Engineer: The target is YigI, a medium/long-chain acyl-CoA thioesterase from Rhodococcus: MRRAQLVSTDGGIVEVRLSNRPELRQQHGFVHGGVISYLADNAVTFAGGIALGGDAVTAHCTVDFARPATGEYLIARAHAVSSTRNQAVCHCTVYSIDGDTERIVAVAQGTVVTARTS

The starting binder is a nanobody: EVQLVESGGGLVQPGGSLRLSCAASGFTFSDYYMSWVRQAPGKGLEWIGRIDTGDTTTYNPSLKSLVTISRDNSKNTLYLQMNSLRAEDTATYYCARANIIILEEEGLEITYPAYWGQGTTVTVSS

In silico complex, binder last:
């Protein structure tokens, strides 16, 4: 059950949640940028996979960091903005969550391609 | 068979209010997170919000003041209340059952709308 069964629709927003833990933090107490990029990459890949109707891999992912990440957990929200038979372009926004407060910590864009080789 | 049927759409005047319903069958409704998503003509999908099994709601921040999501588990029905409607709220509104995937070793929880209804169309004419 590691991967969801994908539906045939162009689905809405995919959310990927990651609980904040001490090992995810840098020396100054903020979440490492690599962790944020990992979260964004997962969200982009899932959103693209839903849009493409199958297993998918990220071909490109660009992350722009907006704020230091703190709080209890991170959420990445991603969706496909366009797709063809073999490719999807996805947008993603990453938030840090502290109680009822959401703060944008990064934005990302990625290209996702079908995992099957031709 | 999972079925989600939206209703309550139609023509409404600007400033008006509308309540959409989503009748669910083929699964234990009370065990699932449910979502509303909309699509305006010529635009992409826009997530409206989600309600969990304990009735806690999460909303798209841009829509939070305009919408309220609720559920009635005894009737297997999901609701979307919309107020102060504007022409830009003209869209097809979809009810969705969310899937949750837990990757415990990676510490990730993935949530996405997985089963969709046919949608109900709301037109706000000025």
């Amino acid at each position: 059950m590691r991967r969801a069964q994908l539906v045939s629709t162009d689905g809405g927003i995919v959310e990927v949640r990651l609980s904040n833990r001490p090992e995810l933090r840098q020396q100054h107490g903020f979440v490492h940028g690599g962790v944020i990029s990992y979260l964004a990459d997962n969200a982009v890949t899932f959103a693209g996979g839903i849009a493409l109707g199958g297993d998918a891999v990220t071909a490109h992912c660009t992350v722009d960091f907006a704020r230091p990440a703190t709080g209890e957990y991170l959420i990445a929200r991603a969706h496909a903005v366009s797709s063809t038979r073999n490719q999807a372009v996805c947008h993603c926004t990453v938030y840090s969550i502290d109680g009822d407060t959401e703060r944008i910590v990064a934005v990302a864009q990625g290209t996702v391609v079908t995992a099957r080789t031709s | 068979e999972v079925q989600l049927v939206e209703s309550g759409g139609g023509l409404v005047q600007p400033g008006g209010s509308l309540r959409l319903s989503c009748a669910a069958s083929g699964f234990t409704f009370s065990d699932y997170y449910m979502s509303w998503v909309r699509q305006a003509p010529g635009k992409g999908l826009e997530w409206i919000g989600r309600i969990d099994t304990g009735d806690t709601t999460t909303y798209n921040p841009s829509l939070k003041s305009l919408v309220t999501i609720s559920r009635d588990n005894s009737k297997n029905t999901l609701y979307l209340q919309m107020n102060s409607l504007r022409a830009e709220d003209t869209a097809t509104y979809y009810c969705a059952r969310a899937n949750i995937i837990i990757l415990e070793e990676e510490g990730l929880e993935i949530t996405y709308p997985a089963y969709w209804g046919q949608g109900t169309t709301v037109t706000v004419s000025s």

Where is the site?

Analyst: It includes the target strand from Ile13 to Leu18, helix residues Tyr38, Asn42, Phe46 and Ile50, and nearby Arg77. Numbering is sequential along each chain, with no antibody scheme. Every structure and every change in binding here is computed, not measured.

Engineer: The starting nanobody has no reliable pose to read contacts from. What happens to binding with Ile101→Met, Gly107→Ala and Pro113→Arg in CDR3?

Analyst: Predicted binding gets weaker. The pose remains uncertain, so contacts cannot explain why.

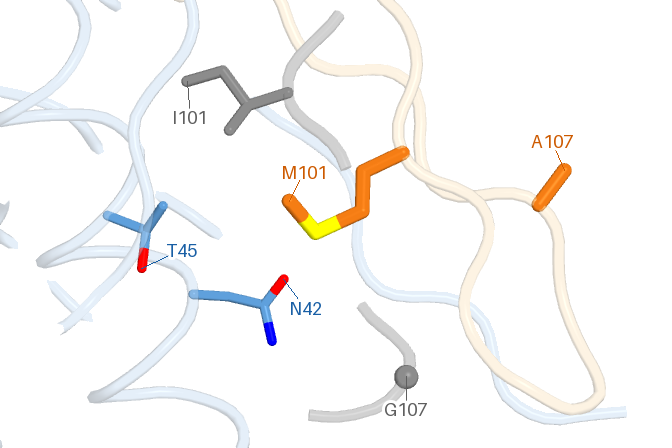
Ile101→Met and Gly107→Ala near target Asn42 and Thr45, with the old binder overlaid on the new pose, old side chains gray, new ones orange and target residues blue. Throughout, dashed lines are the polar contacts of just the one model drawn; the text goes by what most predictions agree on, which may be fewer bonds.

Engineer: From the same start, what happens to affinity with Thr58→Ser in CDR2 and Asn99→Asp in CDR3?

Analyst: Predicted affinity rises, and this mutant becomes the parent sequence, on which mutations are built. Ser58 hydrogen-bonds to target Arg77, while Asp99 has no stable partner. Either mutation could be responsible.

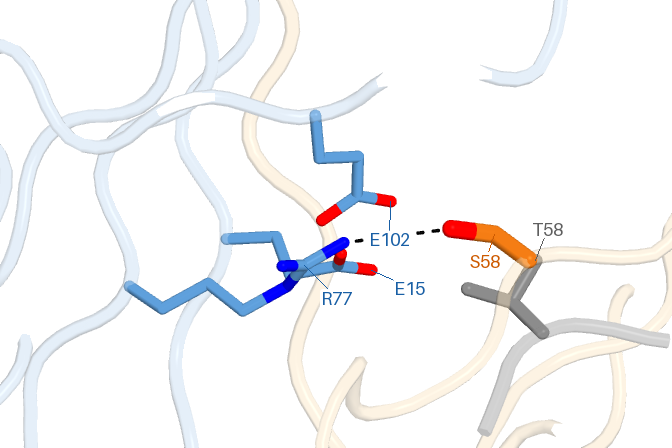
Thr58→Ser with target Glu15, Arg77 and Glu102.

Engineer: Arg50 in CDR2 forms a salt bridge with target Glu15. Is binding lower or higher after Arg50→Tyr?

Analyst: Higher, as modelled, so Tyr50 is kept. It hydrogen-bonds to Glu15 and rests against it, though some contacts elsewhere go, including binder Trp47 against Glu15. Removing a positive charge near target Arg17 may help in this background.

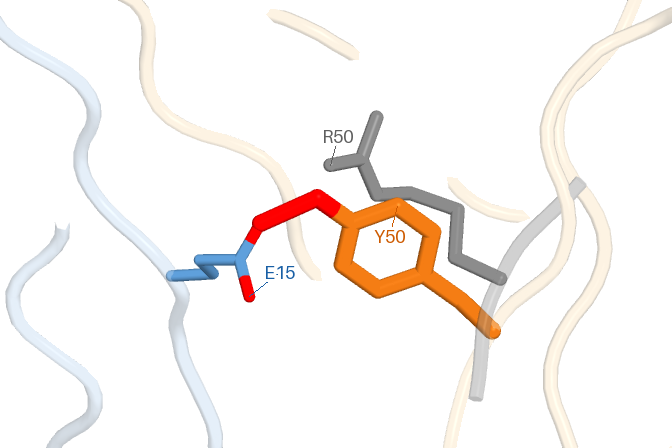
Arg50→Tyr with target Glu15.

Engineer: Tyr50 now holds target Glu15, and Ile101 grazes target Phe46. Does the binder attach better after Tyr50→Arg and Ile101→Phe?

Analyst: No, it is predicted to attach far less well. Phe101 lies against Phe46, and Arg50 regains its salt bridge but sits near positive target Arg17. Repulsion or the bulkier ring could contribute.

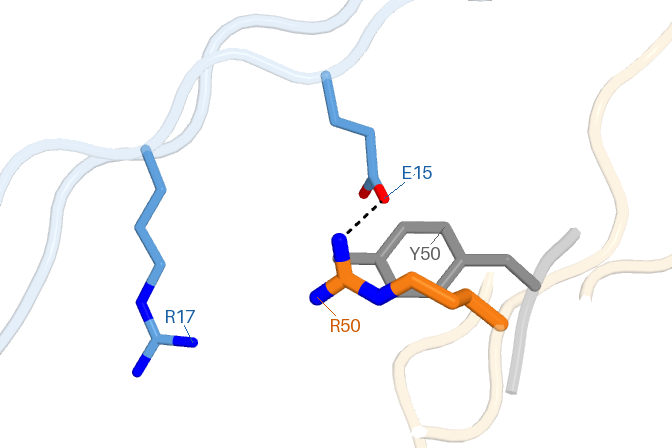
Tyr50→Arg with target Glu15 and Arg17.

Engineer: In CDR3, Ile110 touches target Val16 and Phe46, and Thr111 pairs backbones with target Glu15, also Tyr50's partner. What is the verdict on Tyr50→Arg, Ile110→Val and Thr111→Ile?

Analyst: Favourable; predicted binding goes up, and all three enter the parent sequence. Positions 110 and 111 keep their contacts, and Arg50 bridges to Glu15 despite nearby target Arg17 and Arg77. Binder Trp47 meets Glu15 again, while Arg17 gains a hydrogen bond from binder Tyr33 and a salt bridge from binder Glu109. Perhaps CDR3 seats better, offsetting the repulsion.

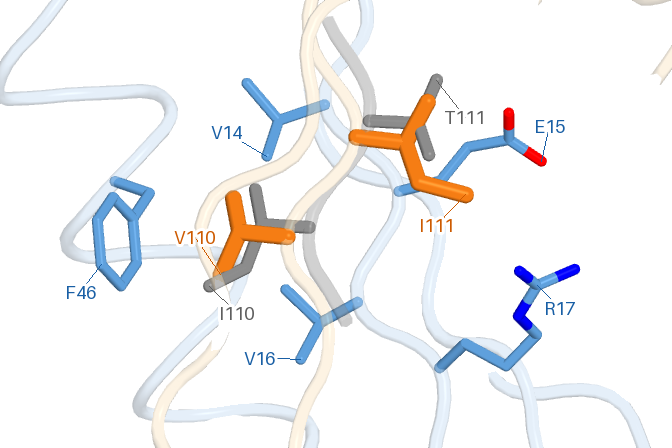
Ile110→Val and Thr111→Ile with target Val14 through Arg17 and Phe46.

Engineer: Glu106 touches target Tyr38, and Leu108 nestles among target Val16, Leu18, Tyr38 and Asn42. Glu109 holds target Arg17 by backbone pairing, packing and charge. Do Glu106→Trp, Leu108→Asp and Glu109→Trp leave binding intact?

Analyst: No, they severely impair predicted binding, and no dependable pose emerges. Putting a carboxylate in a largely hydrophobic patch and losing the salt bridge are both plausible costs.

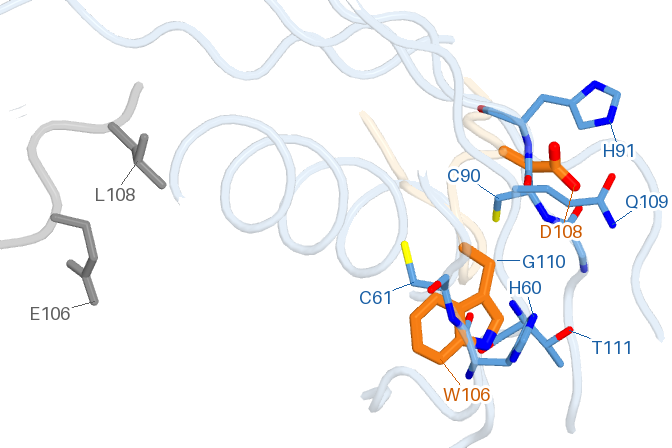
Leu108→Asp and Glu106→Trp overlaid on the earlier pose, with target residues including His60, Cys61, Val89 and His91.

Engineer: Glu109 pairs with target Arg17, and Ala114 brushes target Leu6. What happens with Glu109→Gln and Ala114→Phe?

Analyst: Computed binding gets much weaker. Gln109 keeps only the backbone bond, Phe114 skims target Gln5, and the pose shifts, bringing binder Tyr112 against target Gly12, Ile13 and Val14. The missing charge probably matters, but the added ring may too.

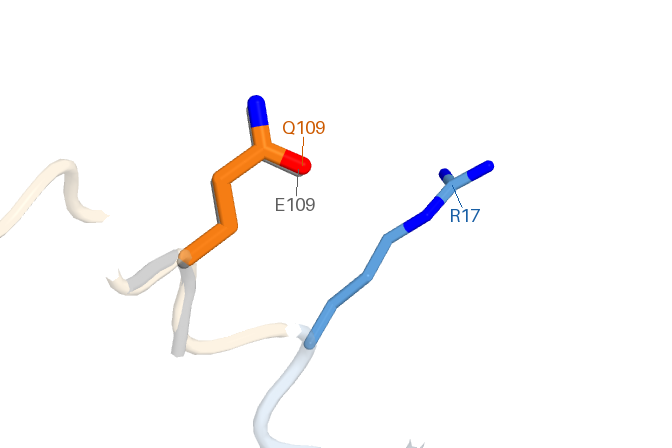
Glu109→Gln with target Arg17.

Engineer: Leu108 sits between the target's strand and helix, and Glu109 on target Arg17. What happens to affinity with Leu108→Trp and Glu109→Phe?

Analyst: Predicted affinity falls steeply, and the binder cannot be placed reliably. Tryptophan may be too large for that space, and phenylalanine cannot form a salt bridge.

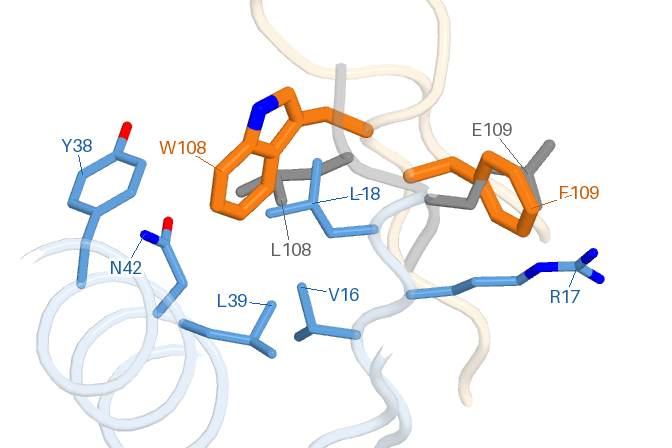
Leu108→Trp and Glu109→Phe with target Val16, Arg17, Leu18, Tyr38, Leu39 and Asn42.

Engineer: Pro113 makes only glancing contact with target Gly12 and Ile13. Is binding lower or higher after Pro113→Val?

Analyst: Much lower, in the prediction. Yet Val113 packs against Ile13 and forms a backbone hydrogen bond with it. Other contacts appear too, but binder Tyr33 loses target Arg17 and binder Glu106 loses target Tyr38. Proline's rigidity may hold the loop in a useful shape.

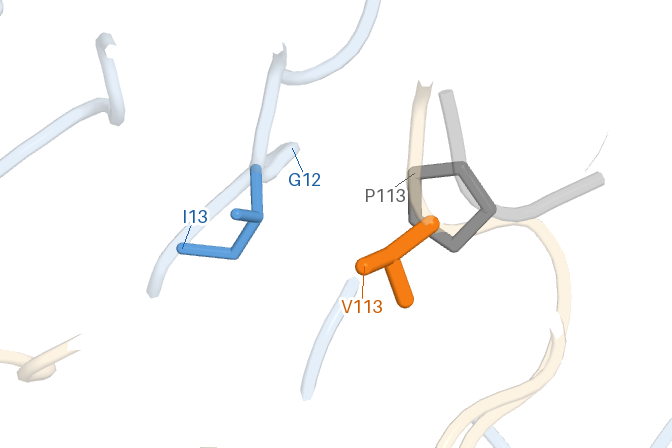
Pro113→Val with target Gly12 and Ile13.

Engineer: Leu108 and Val110 cover the patch around target Val16, and Ile111 pairs with target Glu15. What is the verdict on Leu108→Tyr, Val110→Asn and Ile111→Glu?

Analyst: Unfavourable; expected binding drops sharply, with no trustworthy pose. More polar side chains probably suit that patch poorly, and Glu111 might repel Glu15.

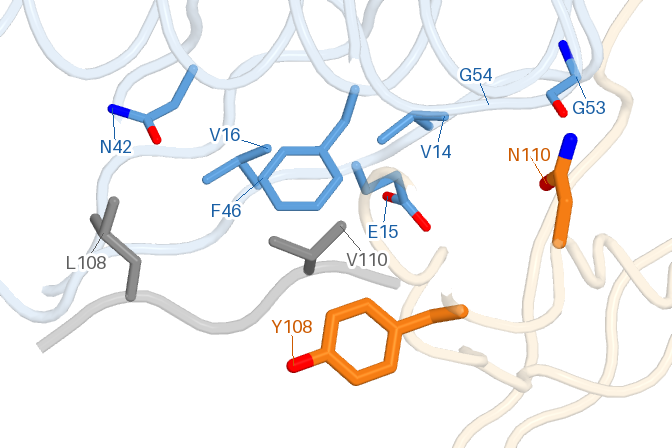
Leu108→Tyr and Val110→Asn overlaid on the earlier pose, with target residues including Val14, Val16, Asn42 and Phe46.

Engineer: Ser58 lightly touches target Arg77 and Glu102, Glu104 has no lasting contact, and Ile111 bonds to target Glu15. Does the binder attach better after Ser58→Thr, Glu104→Asp and Ile111→Thr?

Analyst: No, far less well, as modelled. The pose shifts, none of the new residues holds the target steadily, and binder Tyr33 and Glu106 lose their partners. Losing the backbone bond at 111 may be part of the cause.

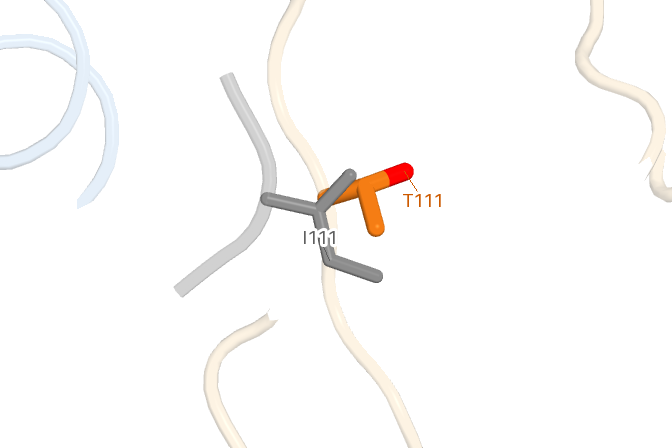
Ile111→Thr, with the old binder overlaid on the new pose and no target residue close enough to draw.

Engineer: Glu106 leans on target Tyr38, and Ile111 pairs with target Glu15. Do Glu106→Phe and Ile111→Asp leave binding intact?

Analyst: No, predicted binding suffers greatly, and the pose is unresolved. An acid beside Glu15 could disrupt the pairing, though Phe106 may share the blame.

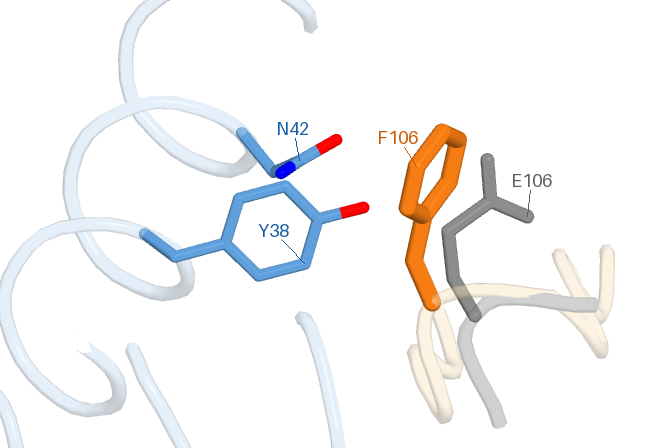
Glu106→Phe overlaid on the earlier pose, with target Tyr38 and Asn42.

Engineer: Tyr33 in CDR1 hydrogen-bonds to target Arg17, and Gly107 just reaches target Arg17 and Leu18. What happens with Tyr33→Asp and Gly107→Ser?

Analyst: Modelled binding gets far weaker, without a clear pose. Aspartate may be too short to reach Arg17, or the loop may need glycine's backbone freedom.

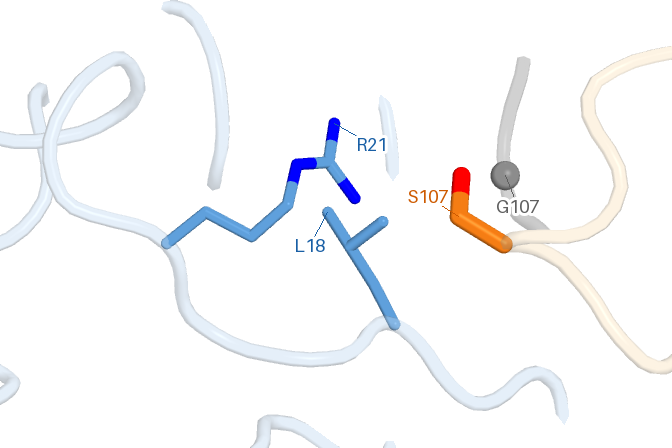
Gly107→Ser with target Leu18 and Arg21.

Engineer: Tyr33 and Glu109 both hold target Arg17. What happens to affinity with Tyr33→Gly and Glu109→Tyr?

Analyst: Computed affinity falls a long way, and placement becomes uncertain, probably because both side chains holding Arg17 are replaced at once.

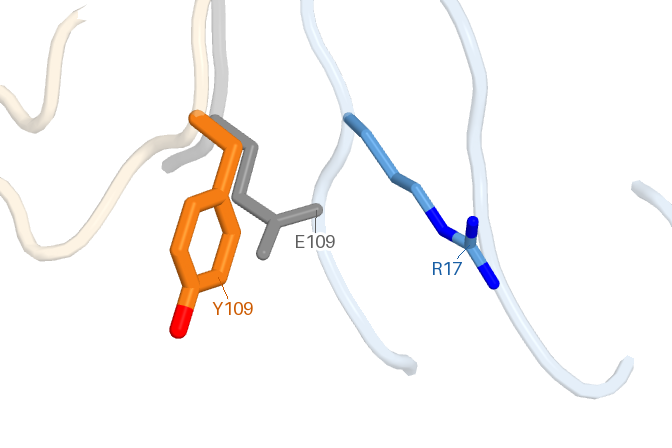
Glu109→Tyr with target Arg17.

Engineer: Ser58 grazes target Arg77 and Glu102, while Tyr112 rests on target Ile50. Is binding lower or higher after Ser58→Ala and Tyr112→Ser?

Analyst: Higher, by prediction, and both join the parent sequence. Ala58 still brushes Arg77, Ser112 meets target Val14, and binder Val37 and Pro113 settle against target Ile13. A smaller residue at 112 may let the binder approach the strand more closely, although neither mutation is tested alone.

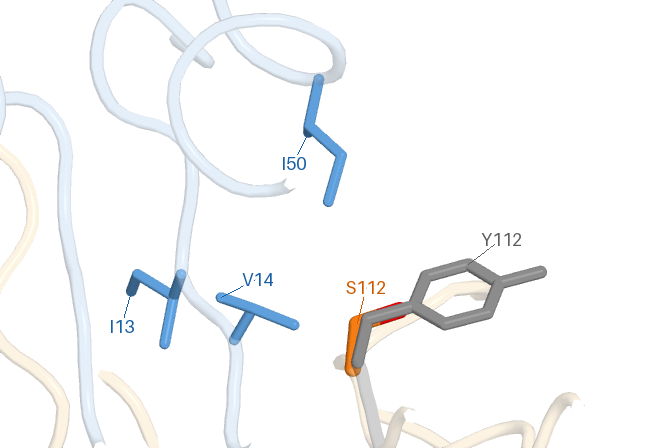
Tyr112→Ser with target Ile13, Val14 and Ile50.

Engineer: Val110 contacts target Val16 and Phe46. Does the binder attach better after Val110→Ala?

Analyst: No, it is expected to attach much less well. Ala110 still reaches Phe46 but loses Val16, suggesting that a methyl group underfills this hydrophobic space.

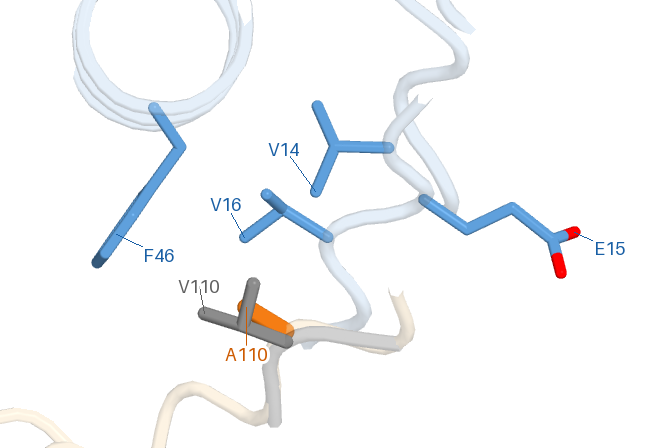
Val110→Ala with target Val14, Glu15, Val16 and Phe46.

Engineer: Ile111 bonds to target Glu15 through its backbone. What is the verdict on Ile111→Thr alone?

Analyst: Unfavourable; predicted binding goes far down, leaving no reliable pose. The side chain therefore matters here, but the contacts do not say why, since Thr111 makes the same backbone bond in an earlier parent sequence.

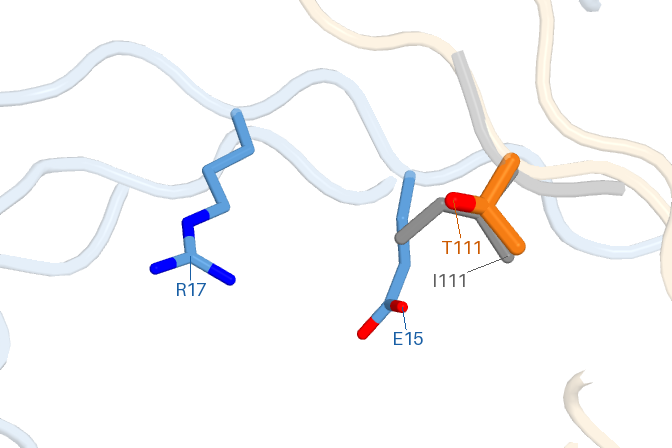
Ile111→Thr with target Glu15 and Arg17.

Engineer: Which design ranks highest overall?

Analyst: The one differing from the start by Thr58→Ala, Asn99→Asp, Ile110→Val, Thr111→Ile and Tyr112→Ser: EVQLVESGGGLVQPGGSLRLSCAASGFTFSDYYMSWVRQAPGKGLEWIGRIDTGDTTAYNPSLKSLVTISRDNSKNTLYLQMNSLRAEDTATYYCARADIIILEEEGLEVISPAYWGQGTTVTVSS

Its predicted binding is far better than the start's, with moderate confidence in the interface.

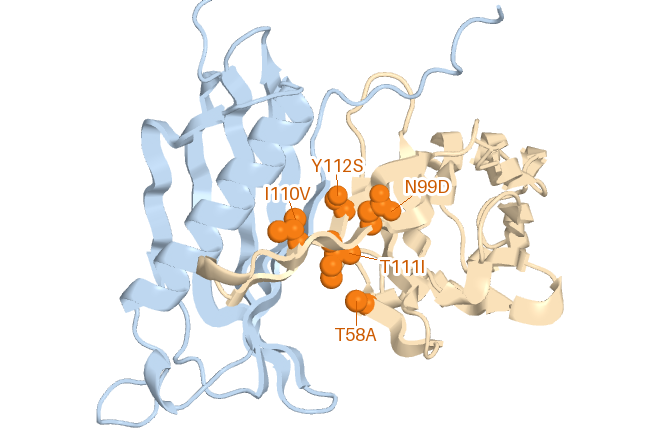
The whole complex, with target pale blue, binder pale orange and side chains that differ from the start as orange spheres.

Engineer: What does this target want from a binder?

Analyst: The predictions favor a CDR3 running along the target strand, with binder positions 109 and 111 pairing backbones with target Arg17 and Glu15. Medium aliphatic side chains, Leu108 and Val110, cover the patch between strand and helix. Acidic Glu109 and hydrogen-bonding Tyr33 hold Arg17, while binder Arg50 and Trp47 engage Glu15. Isoleucine is preferred at 111, proline at 113, and possibly a small residue at 112.

Single mutations argue against alanine at 110, threonine at 111 and valine at 113, even though that valine adds contacts. Combined mutations argue, less directly, against charged or aromatic residues at 108, acids at 111, and removing the side chains that hold target Arg17.